Substitutions in a nanobody against a Terrabacteria group toxin

The target was a toxin from the Terrabacteria group: MRGDLYRFKAPTDARGHEQPGGHYAVVVQSDDLPLSTWIIAPTSTGRRAASFRPEIDIAGTKTRVLVEQLTVIDPQRRLGEFVGRLTGSELAAIDTALVAVLGLD

The starting nanobody, numbered sequentially along its chain, was: EVQLVESGGGLVQAGGSLRLSCAASGFTFSKYYMGWYRQAPGKQRVVVASINSSGYSYYPDSVKGRFTISRDNAKNTVYLQMNSLKPEDTAVYYCAKYEHHDYGKWHWGQGTQVTVSS

Backbone model:
Amino acid sequence: MRGDLYRFKAPTDARGHEQPGGHYAVVVQSDDLPLSTWIIAPTSTGRRAASFRPEIDIAGTKTRVLVEQLTVIDPQRRLGEFVGRLTGSELAAIDTALVAVLGLD
Amino acid sequence: EVQLVESGGGLVQAGGSLRLSCAASGFTFSKYYMGWYRQAPGKQRVVVASINSSGYSYYPDSVKGRFTISRDNAKNTVYLQMNSLKPEDTAVYYCAKYEHHDYGKWHWGQGTQVTVSS
Repeated sequence: MRGDLYRFKAPTDARGHEQPGGHYAVVVQSDDLPLSTWIIAPTSTGRRAASFRPEIDIAGTKTRVLVEQLTVIDPQRRLGEFVGRLTGSELAAIDTALVAVLGLD
Repeated sequence: EVQLVESGGGLVQAGGSLRLSCAASGFTFSKYYMGWYRQAPGKQRVVVASINSSGYSYYPDSVKGRFTISRDNAKNTVYLQMNSLKPEDTAVYYCAKYEHHDYGKWHWGQGTQVTVSS
């Protein structure tokens, strides 16, 4: 569902590294689209603040949603466990950022 | 009040199958994401399957291809079909109701023991 938070799966490639620190995916795709791929925005604690990078709280940890880094993923391949859903105010901030990032204003 | 009642656990030989059921009450079942977790002695409770309200399911690699979660919204019931069982699957299995806005605060059933003998 739109506004859902998932963990990314651990990398399975030759590098064998997990990304440092609390990397999550925010689902931003419309719930009305019956697609097997999902449009997500990743989160990061290490990226600079920007008006198009809304801050959210995941279990007491603040992180930024990198709305400018929209990605189409296969959730079966790329996503791990469900960890929660954004509040209405957090999702509204992402909506504002999407409008700005996509030049729809 | 939220109630989750697991059933279907028991003793089974390696390679066997079990189907767990979780009868849910006290909430609008079709609106909530559900999961199955397990806890082996001395270990943390970990997810083995989850299902969202649209039927999207998640499995960790340790059980993928062997376990299947399903839900019946008419019966307010979530199921776990466990095939090709291994001794490592021995644990107490818990039904979970996810809280979408209270991160990490799941509602839990009492659990059902699954024991897989070699």

All structures and effects were computed rather than measured by experiment.

Design 1. The His101Gln+Tyr103Leu variant was set against the starting nanobody, the initial reference, and its predicted binding was inferior. In the binder's CDR3, His101 had grazed target Arg85, Leu86 and Thr87, while Tyr103 had rested on target Ala59 and Val83. The variant could not be placed reliably, so its new contacts were unknown.

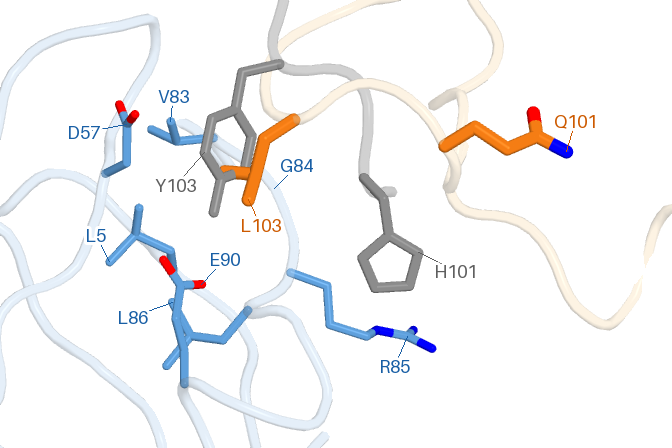
His101Gln+Tyr103Leu is shown near target Val83, Arg85 and Leu86, with old side chains gray, new ones orange and target residues blue. These views use one predicted model apiece and draw its polar contacts as dashes; a bond that most other predictions lack is treated as absent in the text.

Design 2. With Tyr56Arg+Tyr58Lys, binding was expected to be poorer. In CDR2, Tyr56 had lain against target Trp38, Pro75 and Gln76 and hydrogen-bonded to the Pro75 backbone, while Tyr58 had covered target Gly80 and Glu81. No dependable complex emerged. Flexible cations probably replaced the flat rings poorly, even with Glu81 nearby.

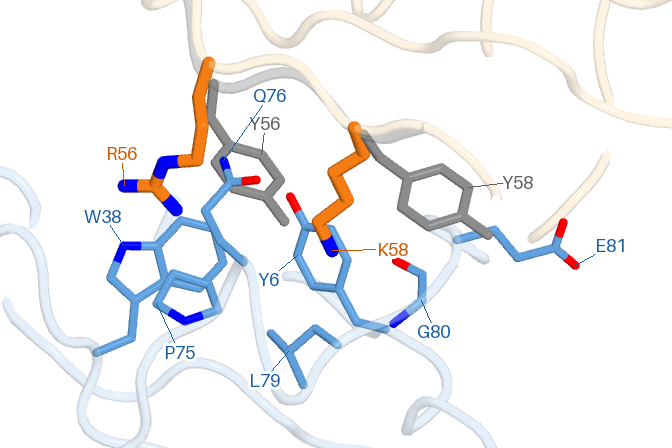
Tyr56Arg+Tyr58Lys is overlaid on the reference pose beside target Trp38, Pro75 and Glu81.

Design 3. My read on Ser53Ile+Tyr103Phe was a loss in predicted affinity. Ser53 in CDR2 had only brushed target Met1, and binder position 103 kept its ring while losing its hydroxyl. The variant's placement was uncertain, and the old contacts did not explain the loss.

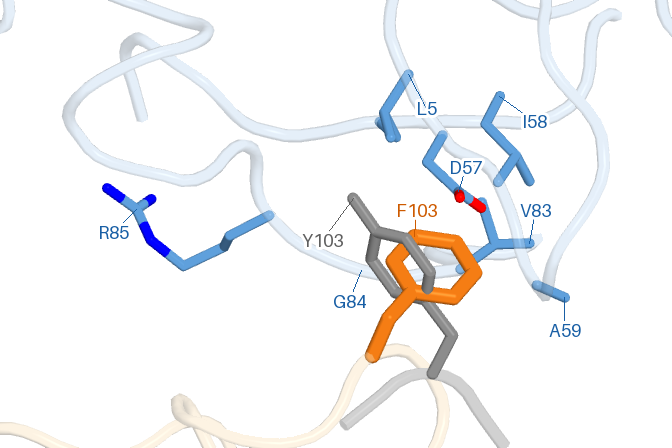
Tyr103Phe is shown near target Ile58, Ala59 and Val83.

Design 4. Compared with the reference, Tyr98Ile+His101Trp gave inferior modelled binding. Tyr98 in CDR3 had leaned on target Phe82. Losing that aromatic pairing, or crowding the target's Arg85 to Thr87 stretch with tryptophan, could have been responsible, but there was no trustworthy structure to decide between them.

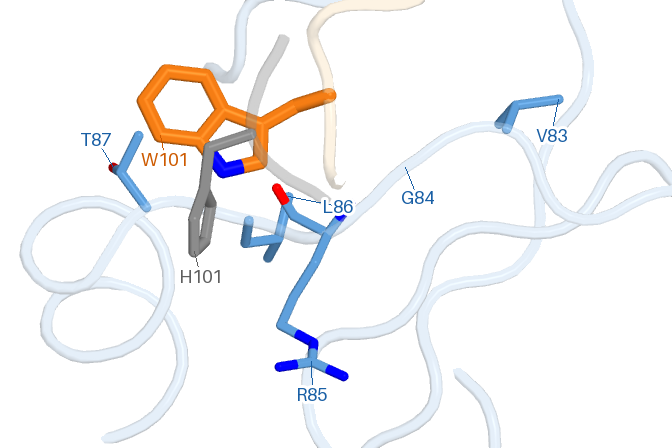
His101Trp is overlaid on the reference pose beside target Arg85, Leu86 and Thr87.

Design 5. Once Tyr56Thr+His101Trp was made, binding was predicted to be poorer. The binding geometry was unresolved. Threonine was probably too short to reproduce the tyrosine's packing and its bond to target Pro75, though the accompanying tryptophan had also appeared in the previous loss.

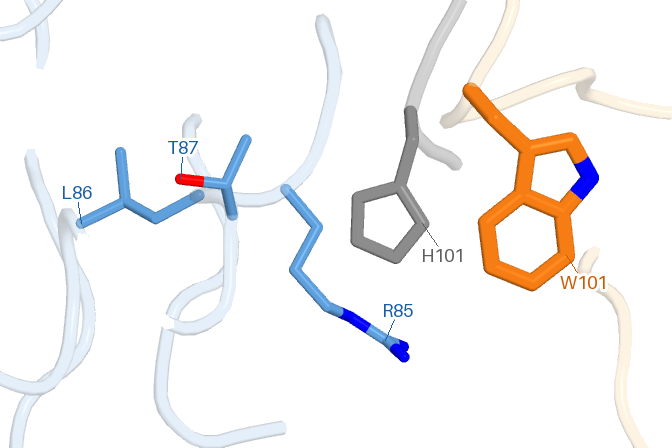
His101Trp is superimposed on the reference pose near target Arg85 to Thr87.

Design 6. Tyr33His+Tyr103Phe read as a gain in predicted affinity and became the reference. In CDR1, His33 preserved the tyrosine's hydrogen bond to target Asp4 and its packing against Asp4 and Phe82. Binder Phe103 kept target Ala59 and Val83 and added Leu5, Ile58 and Gly84, suggesting that a ring without a hydroxyl suited this largely nonpolar patch. However, Tyr103Phe had also been part of the weaker design 3, and neither substitution was tested alone.

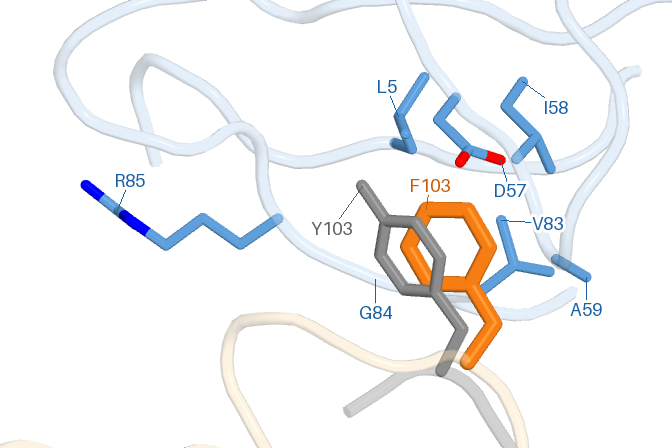
Tyr103Phe is shown among target Leu5, Ile58, Ala59, Val83 and Gly84.

Design 7. Set against this new reference, Asn52Tyr+Tyr98Phe was far inferior in predicted binding. Asn52 in CDR2 had sat at the edge of target Met1, Tyr6 and Trp38, where a large ring may not have fitted. Binder position 98 lost only a hydroxyl beside target Phe82, but without a credible pose that change could not be excluded as the cause.

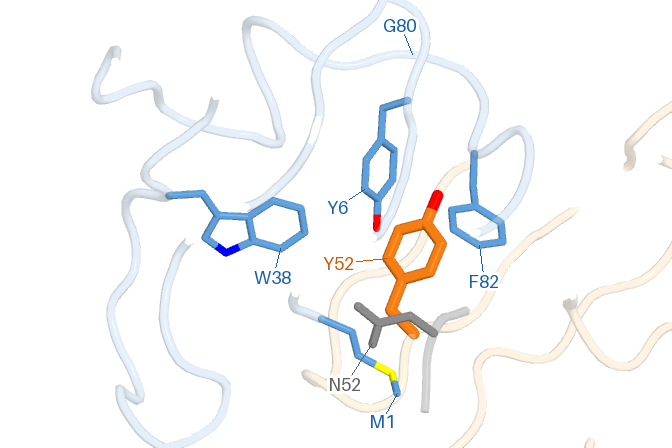
Asn52Tyr is shown near target Met1, Tyr6 and Trp38.

Design 8. With Glu99Ser+Phe103Glu, binding was expected to be much poorer. Binder Glu99 had made only marginal contact with target Phe82, whereas Phe103 had occupied the patch around target Leu5, Ile58 and Val83. Putting a carboxylate against those nonpolar side chains was a plausible cause, although the new arrangement was uncertain.

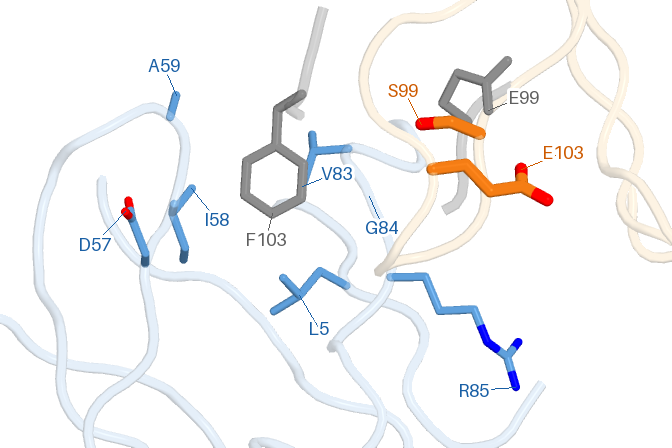
Glu99Ser+Phe103Glu is overlaid on the reference pose beside target Leu5, Ile58 and Val83.

Design 9. My read on Tyr56Glu+Tyr98Thr was a large loss in computed affinity. The substitutions removed the rings facing target Trp38 and Phe82, and no convincing complex was found. Smaller polar side chains presumably covered these aromatic surfaces less well.

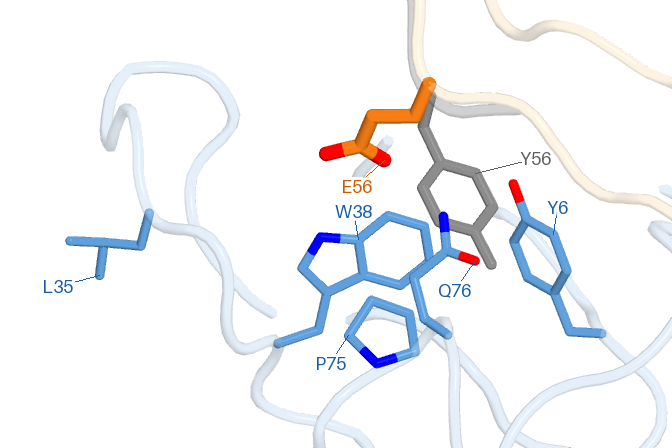
Tyr56Glu is overlaid on the reference pose beside target Trp38, Pro75 and Gln76.

Design 10. The Asn52Leu+Tyr56Asp variant fell far below the reference in modelled binding. It had no well-defined pose. Leucine removed a polar amide near target Tyr6, while aspartate put a short, charged group where a ring had met target Trp38 and Pro75. Either could have contributed.

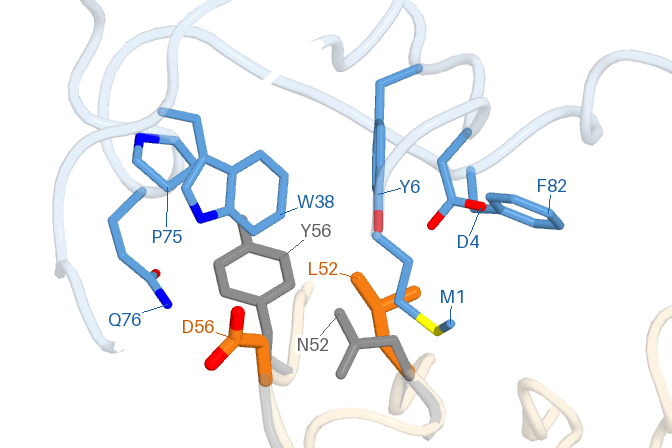
Asn52Leu+Tyr56Asp is overlaid on the reference pose beside target Tyr6, Trp38 and Pro75.

Design 11. When Ser54Asn+Tyr56Arg was made, binding was predicted to be much poorer. Ser54 in CDR2 had scarcely reached target Met1, so losing Tyr56's packing and hydrogen bond seemed the likelier cause. The new contacts could not be established.

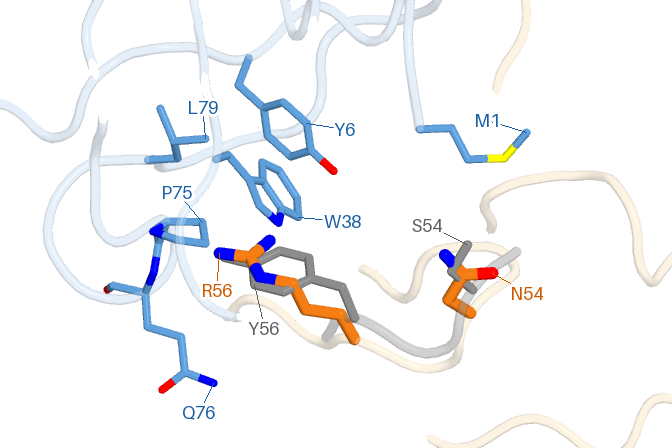
Ser54Asn+Tyr56Arg is shown near target Met1, Trp38 and Pro75.

Design 12. His100Gly+His101Tyr read as a large loss in predicted affinity. Binder His100 had lain against target Arg85 and shared a backbone-to-backbone hydrogen bond with it, and His101 in this reference had contacted target Thr87. Glycine can still make backbone bonds, but it removed the side chain and may have loosened CDR3. No reliable placement showed where the larger tyrosine went.

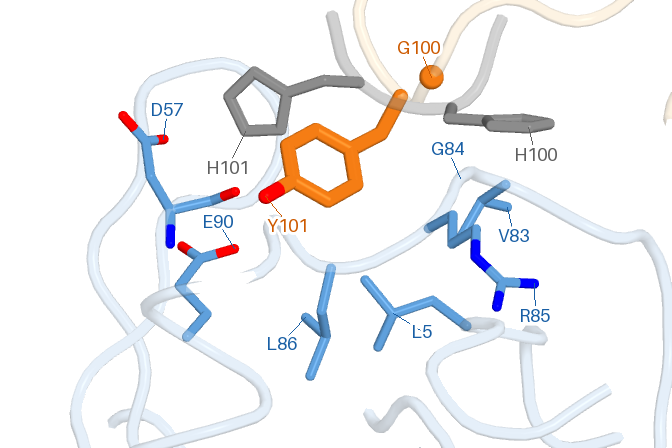
His100Gly+His101Tyr is overlaid on the reference pose beside target Arg85, Leu86 and Glu90.

Design 13. Set against the reference, Tyr98Pro+His100Phe was far superior in predicted binding and was carried forward with Tyr33His+Tyr103Phe. Pro98 retained contact with target Phe82. Phe100 lost the histidine's backbone bond but spread across target Arg85, Leu86 and Thr87. Unchanged neighbours also gained: binder Glu99 formed a salt bridge with target Arg85, and binder His101 met target Glu90. Proline may have restrained CDR3 in a favourable shape while phenylalanine broadened the packing, but their effects were not separated.

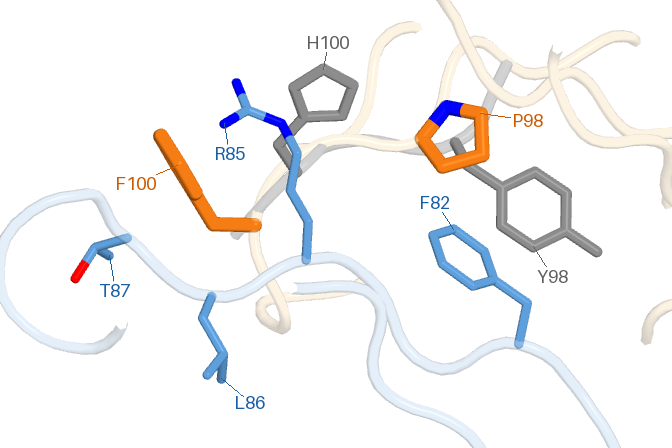
Tyr98Pro+His100Phe is shown with target Phe82, Arg85, Leu86 and Thr87.

Design 14. With Tyr56Leu+Tyr58Pro, binding was expected to be much poorer than for the updated reference. Leucine's side chain could not hydrogen-bond to target Pro75, and proline removed the aromatic ring over target Gly80 and Glu81, perhaps also distorting CDR2. The modelled complex was too uncertain to confirm either explanation.

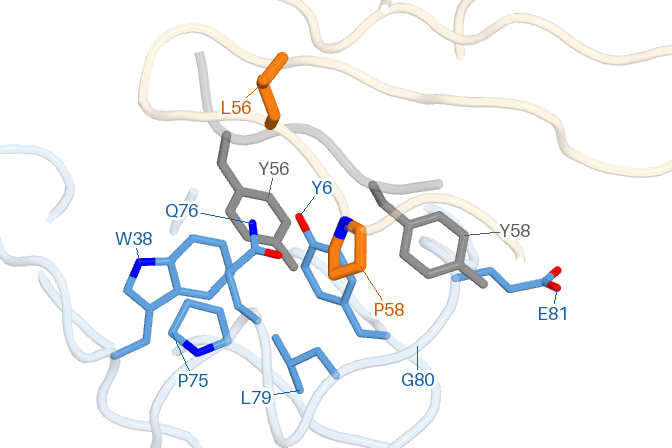
Tyr56Leu+Tyr58Pro is overlaid on the reference pose beside target Trp38, Pro75 and Glu81.

Design 15. My read on Asn52His+Tyr58Asp was a large drop in computed affinity. Histidine added bulk near target Tyr6 and Trp38, while aspartate replaced a packing ring with a negative charge beside target Glu81. Crowding and repulsion were both plausible, though no firm pose emerged.

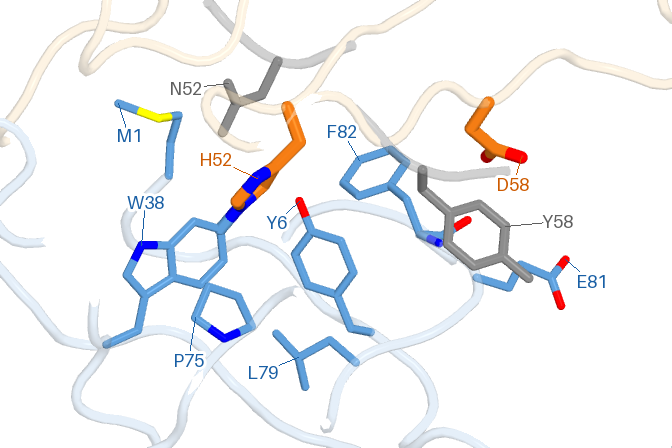
Asn52His+Tyr58Asp is shown near target Tyr6, Trp38 and Glu81.

Design 16. Compared with the reference, His101Tyr+Trp106Ile showed far inferior predicted binding. By now, binder His101 had nestled against target Leu5, Leu86 and Glu90, hydrogen-bonding to Glu90 and the backbones of Asp57 and Arg85. Trp106 in CDR3 had covered target Phe82, Val83 and Gly84. The variant's position was unresolved, but tyrosine probably could not match the histidine's bonding geometry, nor isoleucine the tryptophan's breadth.

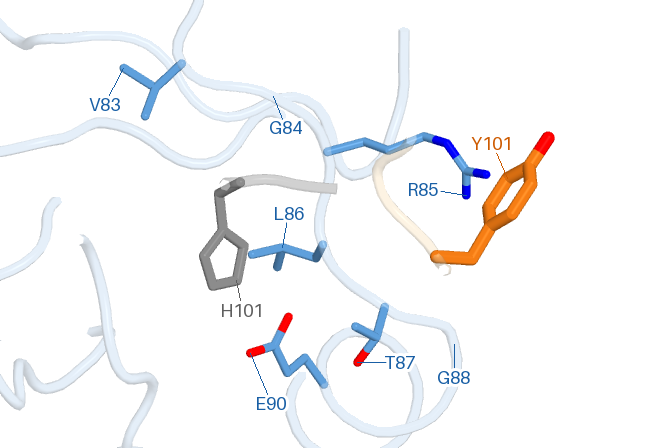
His101Tyr is overlaid on the reference pose beside target Arg85, Leu86 and Glu90.

The best overall was design 13, carrying Tyr33His+Tyr98Pro+His100Phe+Tyr103Phe. Its predicted binding was far better than the starting nanobody's, and its interface was modelled with moderate confidence.

Its sequence was: EVQLVESGGGLVQAGGSLRLSCAASGFTFSKYHMGWYRQAPGKQRVVVASINSSGYSYYPDSVKGRFTISRDNAKNTVYLQMNSLKPEDTAVYYCAKPEFHDFGKWHWGQGTQVTVSS

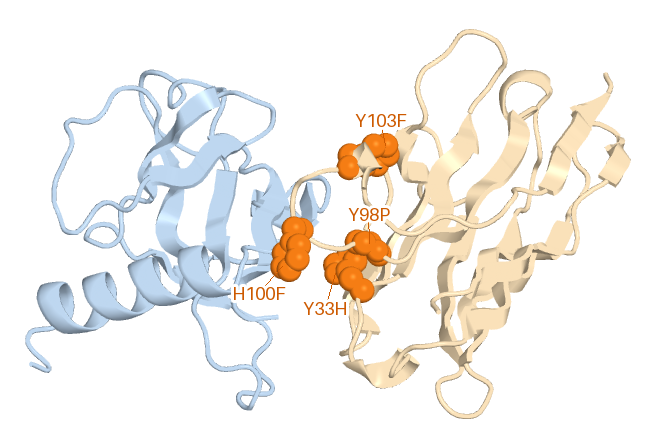
The whole final complex is shown with the target pale blue, the binder pale orange and the substituted side chains as orange spheres.

The predictions favoured a binder that followed the target from Gly80 to Thr87. In CDR3, this meant compact Pro98 and broad Trp106 against target Phe82, acidic Glu99 paired with target Arg85, aromatic Phe100 over target Arg85 to Thr87, and His101 hydrogen-bonding to target Glu90 and nearby backbone. Binder His33 also met target Phe82, and framework Val47 met target Glu81. Binder Phe103 was retained, although it was no longer among the main contacts. In CDR2, the preference was for tyrosines at 56 and 58, facing target Trp38 and Pro75 and target Gly80 and Glu81 respectively, with the Ser57 backbone bonded to target Gln76.

The predictions disfavoured designs that replaced either CDR2 tyrosine, His101 or Trp106, enlarged Asn52, or put glycine at binder position 100 or an acid at 103. Because every substitution came paired with another, these cautions applied more firmly to the combinations than to any single residue.